User: A tryptophan on a loop marks the binding site of this target, a YdhG-like domain-containing protein from Bacteroidota.

Target sequence: MSKSAYDHDPQSVTEFIRNLHPDFAALTEAIRTAVLETDTLVSEHIKWNSPAFFYNGDMKPFDPKEYKRDILVIHTRKNYALLVFPTGNIIDDRDGVLEGNYADGRRMIRLGSIADLNKNRIALQNVIKDWLAKVEQ

Starting minibinder, 78 residues: SEEVIERILELAEQGRQEAGLDLLVKAAGKQEDVINAFQAYYMDLSLGRYLDPDAVSEEEIEAARSEFVSKLEAAIAQ

Predicted structure:
Amino acid sequence: MSKSAYDHDPQSVTEFIRNLHPDFAALTEAIRTAVLETDTLVSEHIKWNSPAFFYNGDMKPFDPKEYKRDILVIHTRKNYALLVFPTGNIIDDRDGVLEGNYADGRRMIRLGSIADLNKNRIALQNVIKDWLAKVEQ
Amino acid sequence: SEEVIERILELAEQGRQEAGLDLLVKAAGKQEDVINAFQAYYMDLSLGRYLDPDAVSEEEIEAARSEFVSKLEAAIAQ
């Protein structure tokens, strides 16, 4: 197959961020950079009407209903960015940065500022690395 | 039909994402854009009503619902 629904699309994410209020745009861009720097196989597109990040390497076939490639999505809110990990329950969160206890497996990180991001940058990248280590190729 | 769409929406509001997705696929097939629109609606619904009303507004939930319904209707009509 030459193309999938998981094509790397940085232009769409850039355009989305450009249309945000400047304060949210700066925070969202900083988060985007930290996420992408975690691993070269982390790619981005717009999904669920928001900047979303996915694993763009080799993987077993999966049902489109499953979140098998989806790592996290950024929901920009009035007072914070909410990072949602659809299958966050699989992550060994050694730094204790993930919030939530949802039965569907969803976990979150709230980041209210670039200072919050910088304080939590390594923990964020560690949870993404742990998620990537569990991808079934 | 409108009955199937209403049932899918009812399942989402009950927190039954997998059941809603299964019925959606039976009604319209595995069309990724329709599945993604349902997932967006379900995510907004569950975050706004069960986590924090400041996380997602009722207006955002309704917009995601309307977009999902529109895509599902188009997919069924094909």

How do the two meet?

Model: Every structure here is a prediction, and every effect on binding is computed from those models rather than measured. The tryptophan is the target's Trp48, and Gln39, Ala40 and Met43 of the binder's third helix lie against it. Farther along that helix, Ser46 hydrogen-bonds to target Arg106, and Leu47 rests on target Leu82 and Val84. The binder's Leu21, Asp22, Val25 and Ile35 gather around target Lys65, while its Lys30 pairs with target Asp63.

User: What does Ser46Thr/Arg49Asn/Pro53Glu do to the binder?

Model: This mutant is predicted to bind more tightly and becomes the parent sequence, the basis for further changes. Thr46 keeps serine's hydrogen bond to target Arg106 and adds a backbone hydrogen bond with target Tyr102. Positions 49 and 53 have no lasting contact before or after. Elsewhere, binder Tyr50 bonds to target Asn101, and Met43 trades the target's Val73 and His75 for Tyr67. No single change can take the credit.

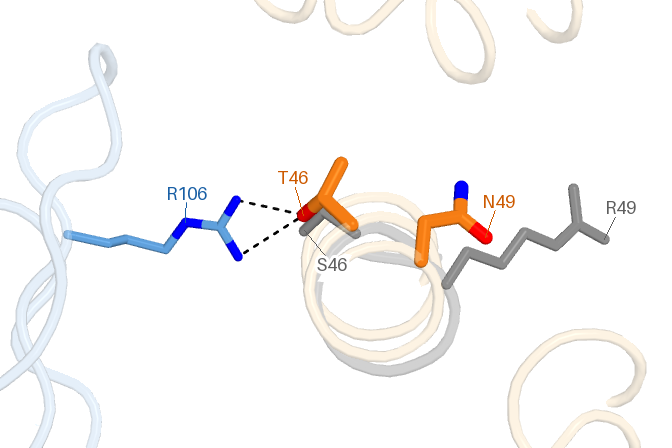
Ser46Thr and Arg49Asn, with old side chains gray, new ones orange and target Arg106 blue. Dashes in these pictures mark polar contacts in a single prediction; the text counts only contacts that most of the models share.

User: And Asn36Asp/Met43Val?

Model: It is predicted to bind far worse. Asn36 only grazes the target, whereas Met43 lies against the target's Trp48 and Tyr67. A short, branched valine may fail to reach those rings, but the mutant has no reliable placement to confirm that.

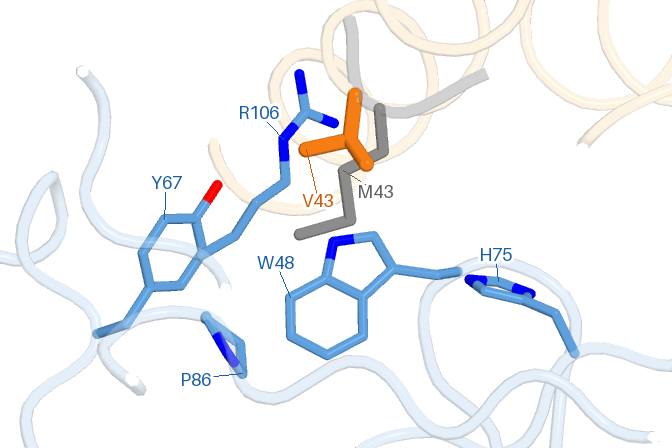
Met43Val among target Trp48, Tyr67, His75, Pro86 and Arg106.

User: What about Leu45Val?

Model: It is superior by the score and is carried forward. Neither side chain touches the target steadily, so direct contacts do not explain the gain. The effect may be indirect: binder Tyr42 now touches and hydrogen-bonds to target Asp104, and Gln17 settles against target Tyr67, although Gln39 loses its bond to the backbone of target Lys65.

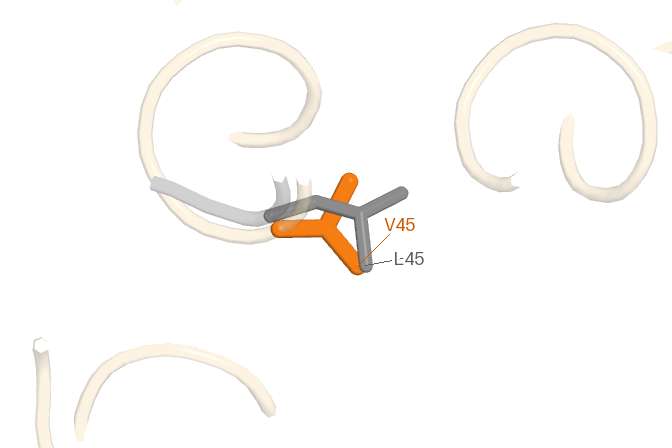
Leu45Val, with no target residue near enough to draw.

User: How does Asn36Gln/Thr46Phe/Leu47Trp fare?

Model: It is predicted to destabilize the complex greatly, leaving no trustworthy arrangement. In the parent sequence, Asn36 touches target Lys47, Thr46 bonds to target Tyr102 and Arg106, and Leu47 meets target Leu82. Two adjacent aromatics may crowd this patch, and phenylalanine lacks threonine's hydroxyl.

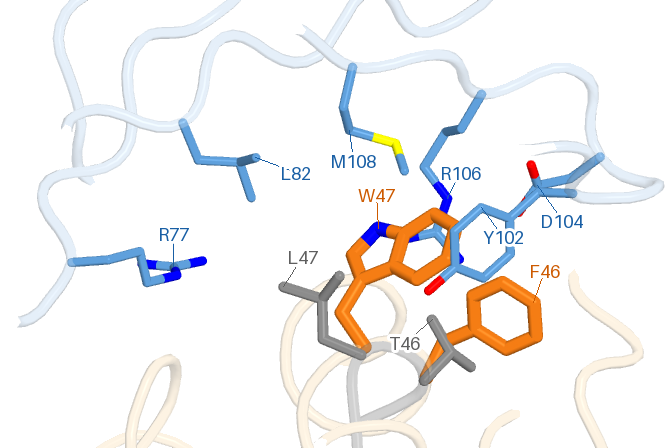
Leu47Trp and Thr46Phe laid onto the parent's pose, near target Leu82, Tyr102 and Arg106.

User: What happens with Gln17Thr/Met43Ile/Thr46Trp?

Model: Much weaker binding is predicted, and the new contacts are uncertain. Threonine may be too short to keep Gln17's hydrogen bond to target Tyr67, isoleucine is less flexible than methionine beside target Trp48, and tryptophan may not fit where Thr46 meets target Arg106.

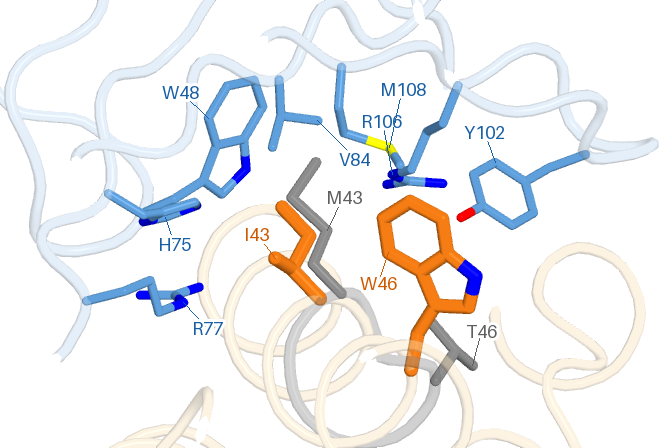
Met43Ile and Thr46Trp near target Trp48, His75, Tyr102 and Arg106.

User: And Val25Tyr/Gln39Val/Leu47Phe?

Model: This mutant is far inferior by the score and cannot be placed with confidence. Gln39 hydrogen-bonds to target Trp48, which a valine side chain cannot do. The other changes put rings where smaller aliphatic groups meet the target's Lys65 and Leu82, so crowding could also contribute.

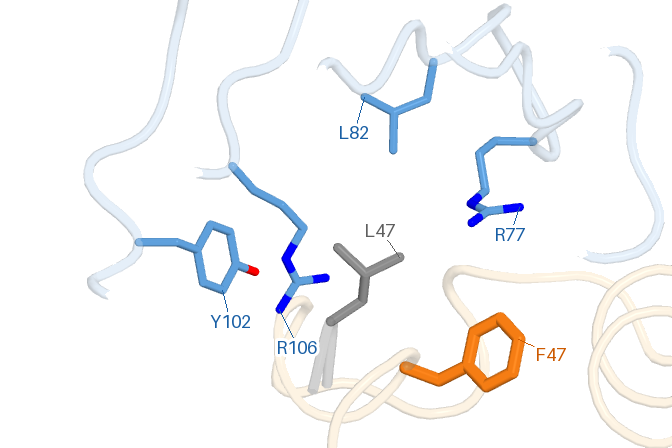
Leu47Phe laid onto the parent's pose, with target Arg77, Leu82, Tyr102 and Arg106.

User: What does Gln17Asp/Tyr42Arg/Asp54Ala give?

Model: The prediction is much worse binding, with no dependable geometry. The changes disturb Gln17's bond to target Tyr67 and Tyr42's to target Asp104, while Asp54 only brushes target Arg77. Arginine could in principle pair with that Asp104, but the target's nearby Arg106 may repel it.

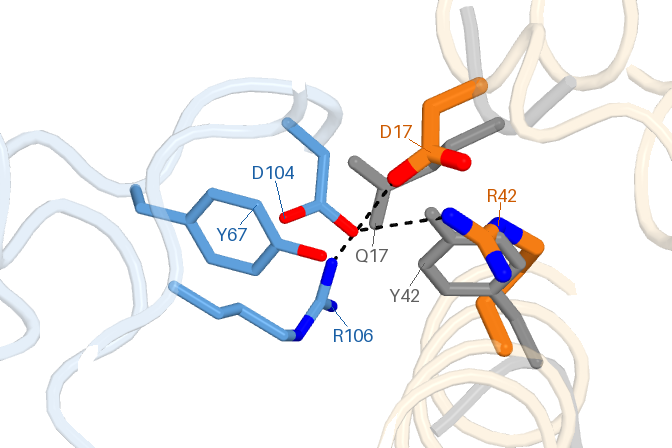
Gln17Asp and Tyr42Arg with target Tyr67, Asp104 and Arg106.

User: How about Ile35Gln/Ala40Asn/Tyr42Gln?

Model: Together they are predicted to destabilize the complex severely. In the parent sequence, these positions lie against the target's Pro64 and Lys65, its Trp48 and its Asp104, respectively. Polar amides probably replace those packing surfaces poorly, though no reliable model shows where they go.

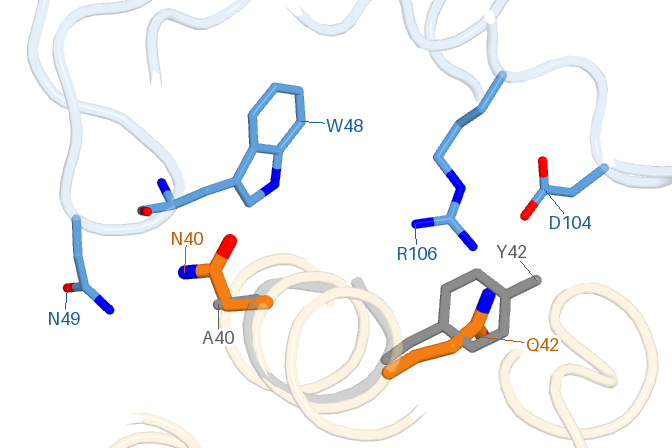
Tyr42Gln and Ala40Asn laid onto the parent's pose, with target Trp48, Asn49, Asp104 and Arg106.

User: And Lys30Met/Met43Val/Leu47Phe?

Model: It is predicted to bind far more weakly, without a settled position on the target. Methionine lacks the charge for Lys30's salt bridge to target Asp63. The other two changes recur from earlier losing mutants, but neither appears alone, so the cause remains open.

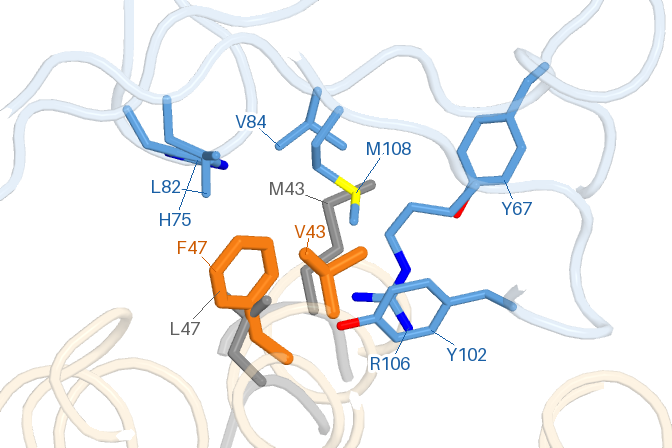
Leu47Phe and Met43Val near target Tyr67, His75, Leu82 and Val84.

User: What is the effect of Gln39Val/Glu53Trp?

Model: By the score it is greatly inferior, and its contacts cannot be assigned. Valine removes the amide that bonds to target Trp48. In the current parent sequence Glu53 forms a salt bridge with target Arg110, which tryptophan cannot keep. Either loss could matter.

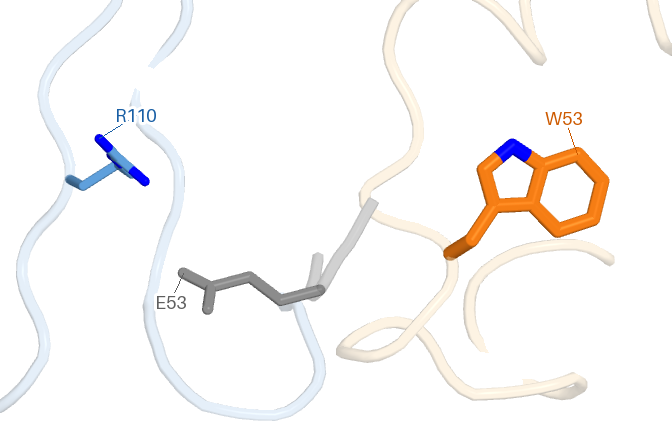
Glu53Trp laid onto the parent's pose beside target Arg110.

User: And Gln17Lys/Met43Asp?

Model: Predicted binding is far worse, and no credible complex emerges. Aspartate puts a charge where methionine lies against target Trp48 and Tyr67, probably at a high cost in shedding water. Lysine also replaces the amide bonded to that tyrosine.

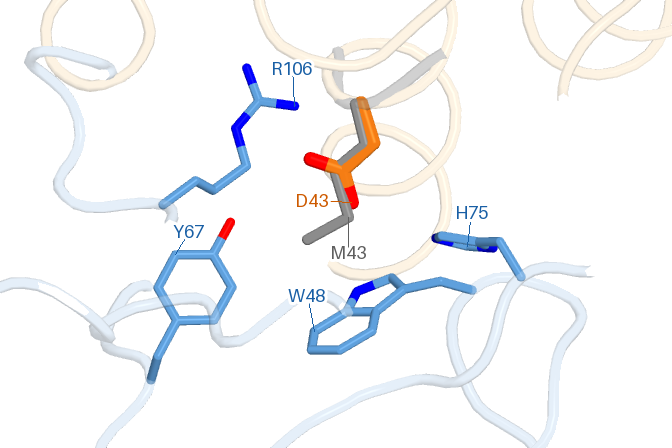
Met43Asp laid onto the parent's pose, with target Trp48, Tyr67, His75 and Arg106.

User: What about Gln17Leu alone?

Model: It is predicted to bind about equally well, so the parent sequence stays. Leucine gives up the hydrogen bond to target Tyr67 but still leans on that residue, suggesting that the bond is dispensable if packing remains.

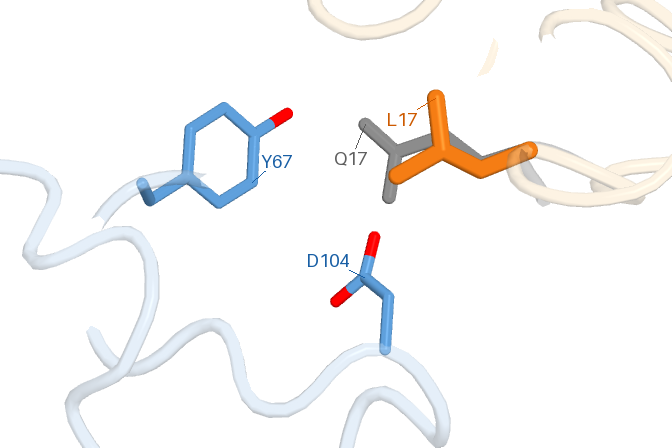
Gln17Leu with target Tyr67 and Asp104.

User: And Glu2Asp?

Model: The score is essentially unchanged, and the change is not kept. This position in the binder's first helix makes no persistent target contact with either acid.

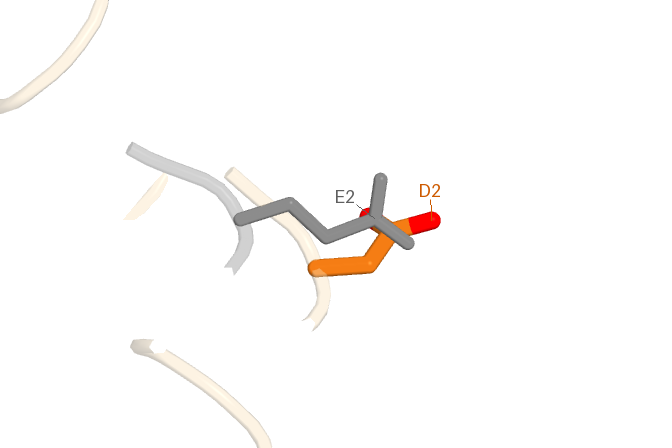
Glu2Asp, with no target residue within drawing range.

User: How does Gln39Tyr/Tyr42Lys/Asp54Phe do?

Model: It is predicted to destabilize the complex strongly, leaving the binder's position unresolved. Tyrosine may be too bulky for Gln39's place against target Trp48 and Tyr67, and lysine removes the ring lying on target Asp104. Asp54 has little contact to lose.

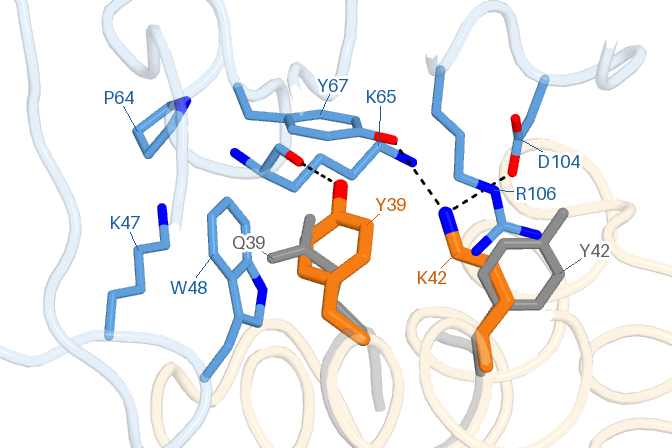
Gln39Tyr and Tyr42Lys near target Trp48, Tyr67, Asp104 and Arg106.

User: What of Gln17Leu/Ala40His/Glu53Trp?

Model: This mutant is predicted to bind more weakly. Leu17 still touches target Tyr67, His40 reaches target Asn49 as well as Trp48, and Trp53 exchanges a salt bridge with target Arg110 for packing against the target's Leu82, Glu99, Met108 and Arg110. Since Gln17Leu alone is neutral, the cost probably comes from position 40 or 53, despite their added contacts.

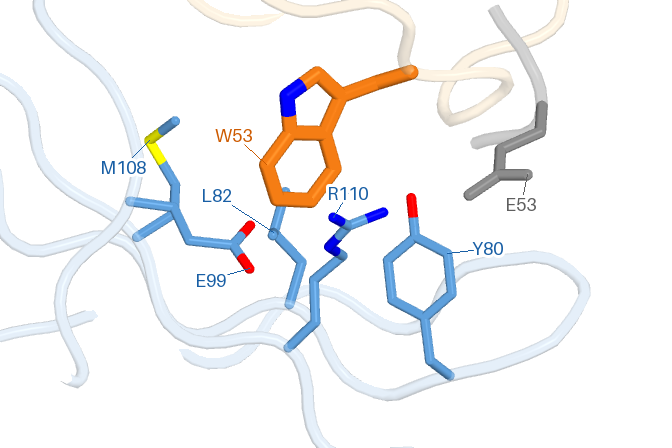
Glu53Trp, with the old binder laid onto the new pose, near target Leu82, Glu99, Met108 and Arg110.

User: And Asp22Phe/Lys30His/Gln39Tyr?

Model: It comes out far inferior by the score, with no convincing placement. Asp22 and Lys30 form salt bridges with the target's Lys65 and Asp63, which phenylalanine and a mostly neutral histidine are unlikely to replace. Tyrosine may again crowd target Trp48.

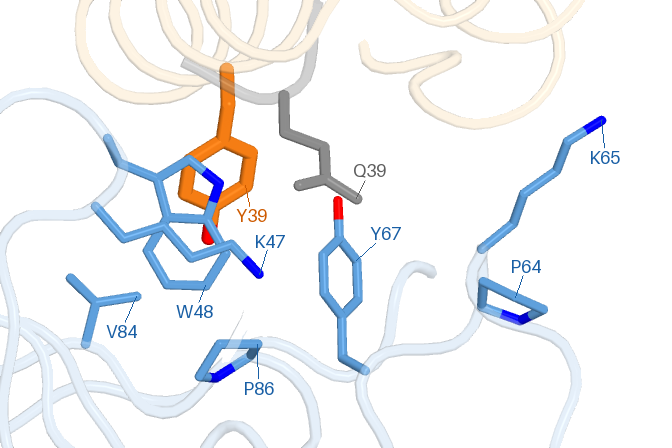
Gln39Tyr near target Trp48, Pro64, Lys65 and Tyr67.

User: What happens with Leu51Asp/Val56Ala?

Model: It is predicted to bind far more tightly and becomes the parent sequence. Leu51, in a binder loop, has no steady contact by this stage, whereas Asp51 forms a salt bridge with target Arg110. Position 56 only skims target Arg77 either way. Nearby, Glu53 gains packing and a backbone hydrogen bond with target Tyr80, and Asp54 gains a backbone bond with target Arg77. The new charge pair plausibly helps seat the loop, though the smaller alanine may contribute.

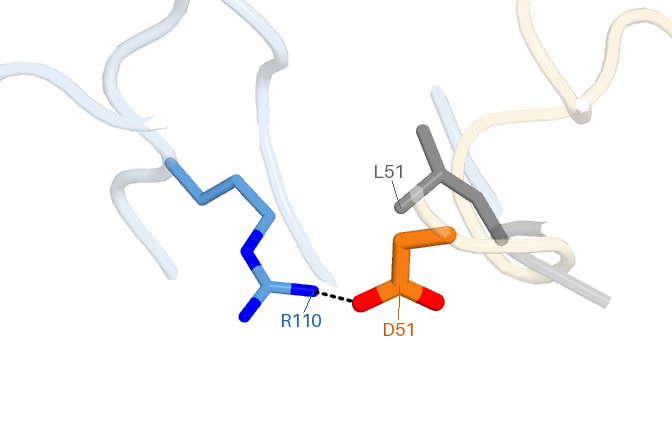
Leu51Asp beside target Arg110.

User: And Lys30Glu/Gln39Ser/Ala56Trp?

Model: This one is predicted to bind much worse. Glu30 still touches target Pro64 but now faces target Asp63 with a like charge. Ser39 hydrogen-bonds to target Trp48 and Tyr67 yet no longer packs against the tryptophan. Trp56 lies on the target's His75, Arg77 and Leu82, while binder Leu47 leaves that leucine and binder Tyr50 moves onto it. Repulsion, lost packing and displacement could each play a part.

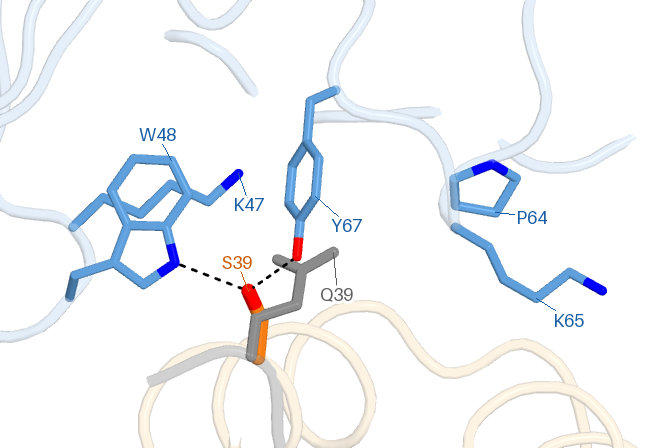
Gln39Ser near target Trp48, Lys65 and Tyr67.

User: Which design is best overall?

Model: The one carrying Leu45Val/Ser46Thr/Arg49Asn/Leu51Asp/Pro53Glu/Val56Ala. It is predicted to bind far better than the start, with a confidently modelled interface.

Final sequence: SEEVIERILELAEQGRQEAGLDLLVKAAGKQEDVINAFQAYYMDVTLGNYDDEDAASEEEIEAARSEFVSKLEAAIAQ

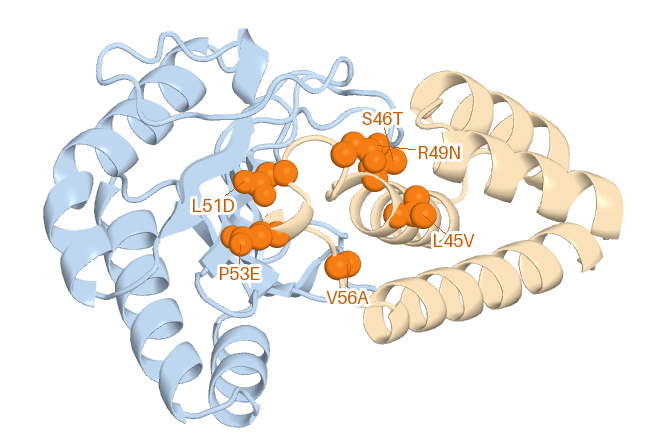
The final complex, target pale blue and binder pale orange, with side chains that differ from the start as orange spheres.

User: So what does this target want from a binder?

Model: The predictions favor a helix fitted closely to the target's Trp48 and Tyr67, with an amide at binder position 39, a small residue at 40 and a flexible hydrophobic chain at 43. Position 17 accepts glutamine or leucine. Farther along, they favor Tyr42 against target Asp104, a small hydroxyl residue at 46 for target Arg106, and Leu47 on target Leu82. Valine at 45 appears to help indirectly.

On either side, the models prefer complementary charges. The binder's Asp22 and Lys30 meet target Lys65 and Asp63, supported by aliphatic residues at binder positions 21, 25 and 35. Its Asp51 and Asp54 meet target Arg110, and its Glu60 meets target Arg77, while its Tyr50 covers the target's Glu99 to Tyr102.

The predictions argue against large aromatics at binder positions 39, 46 and 47, a beta-branched or charged residue at 43, and an acid facing target Asp63. Those warnings come from mutants with several changes, so each is an inference about its position.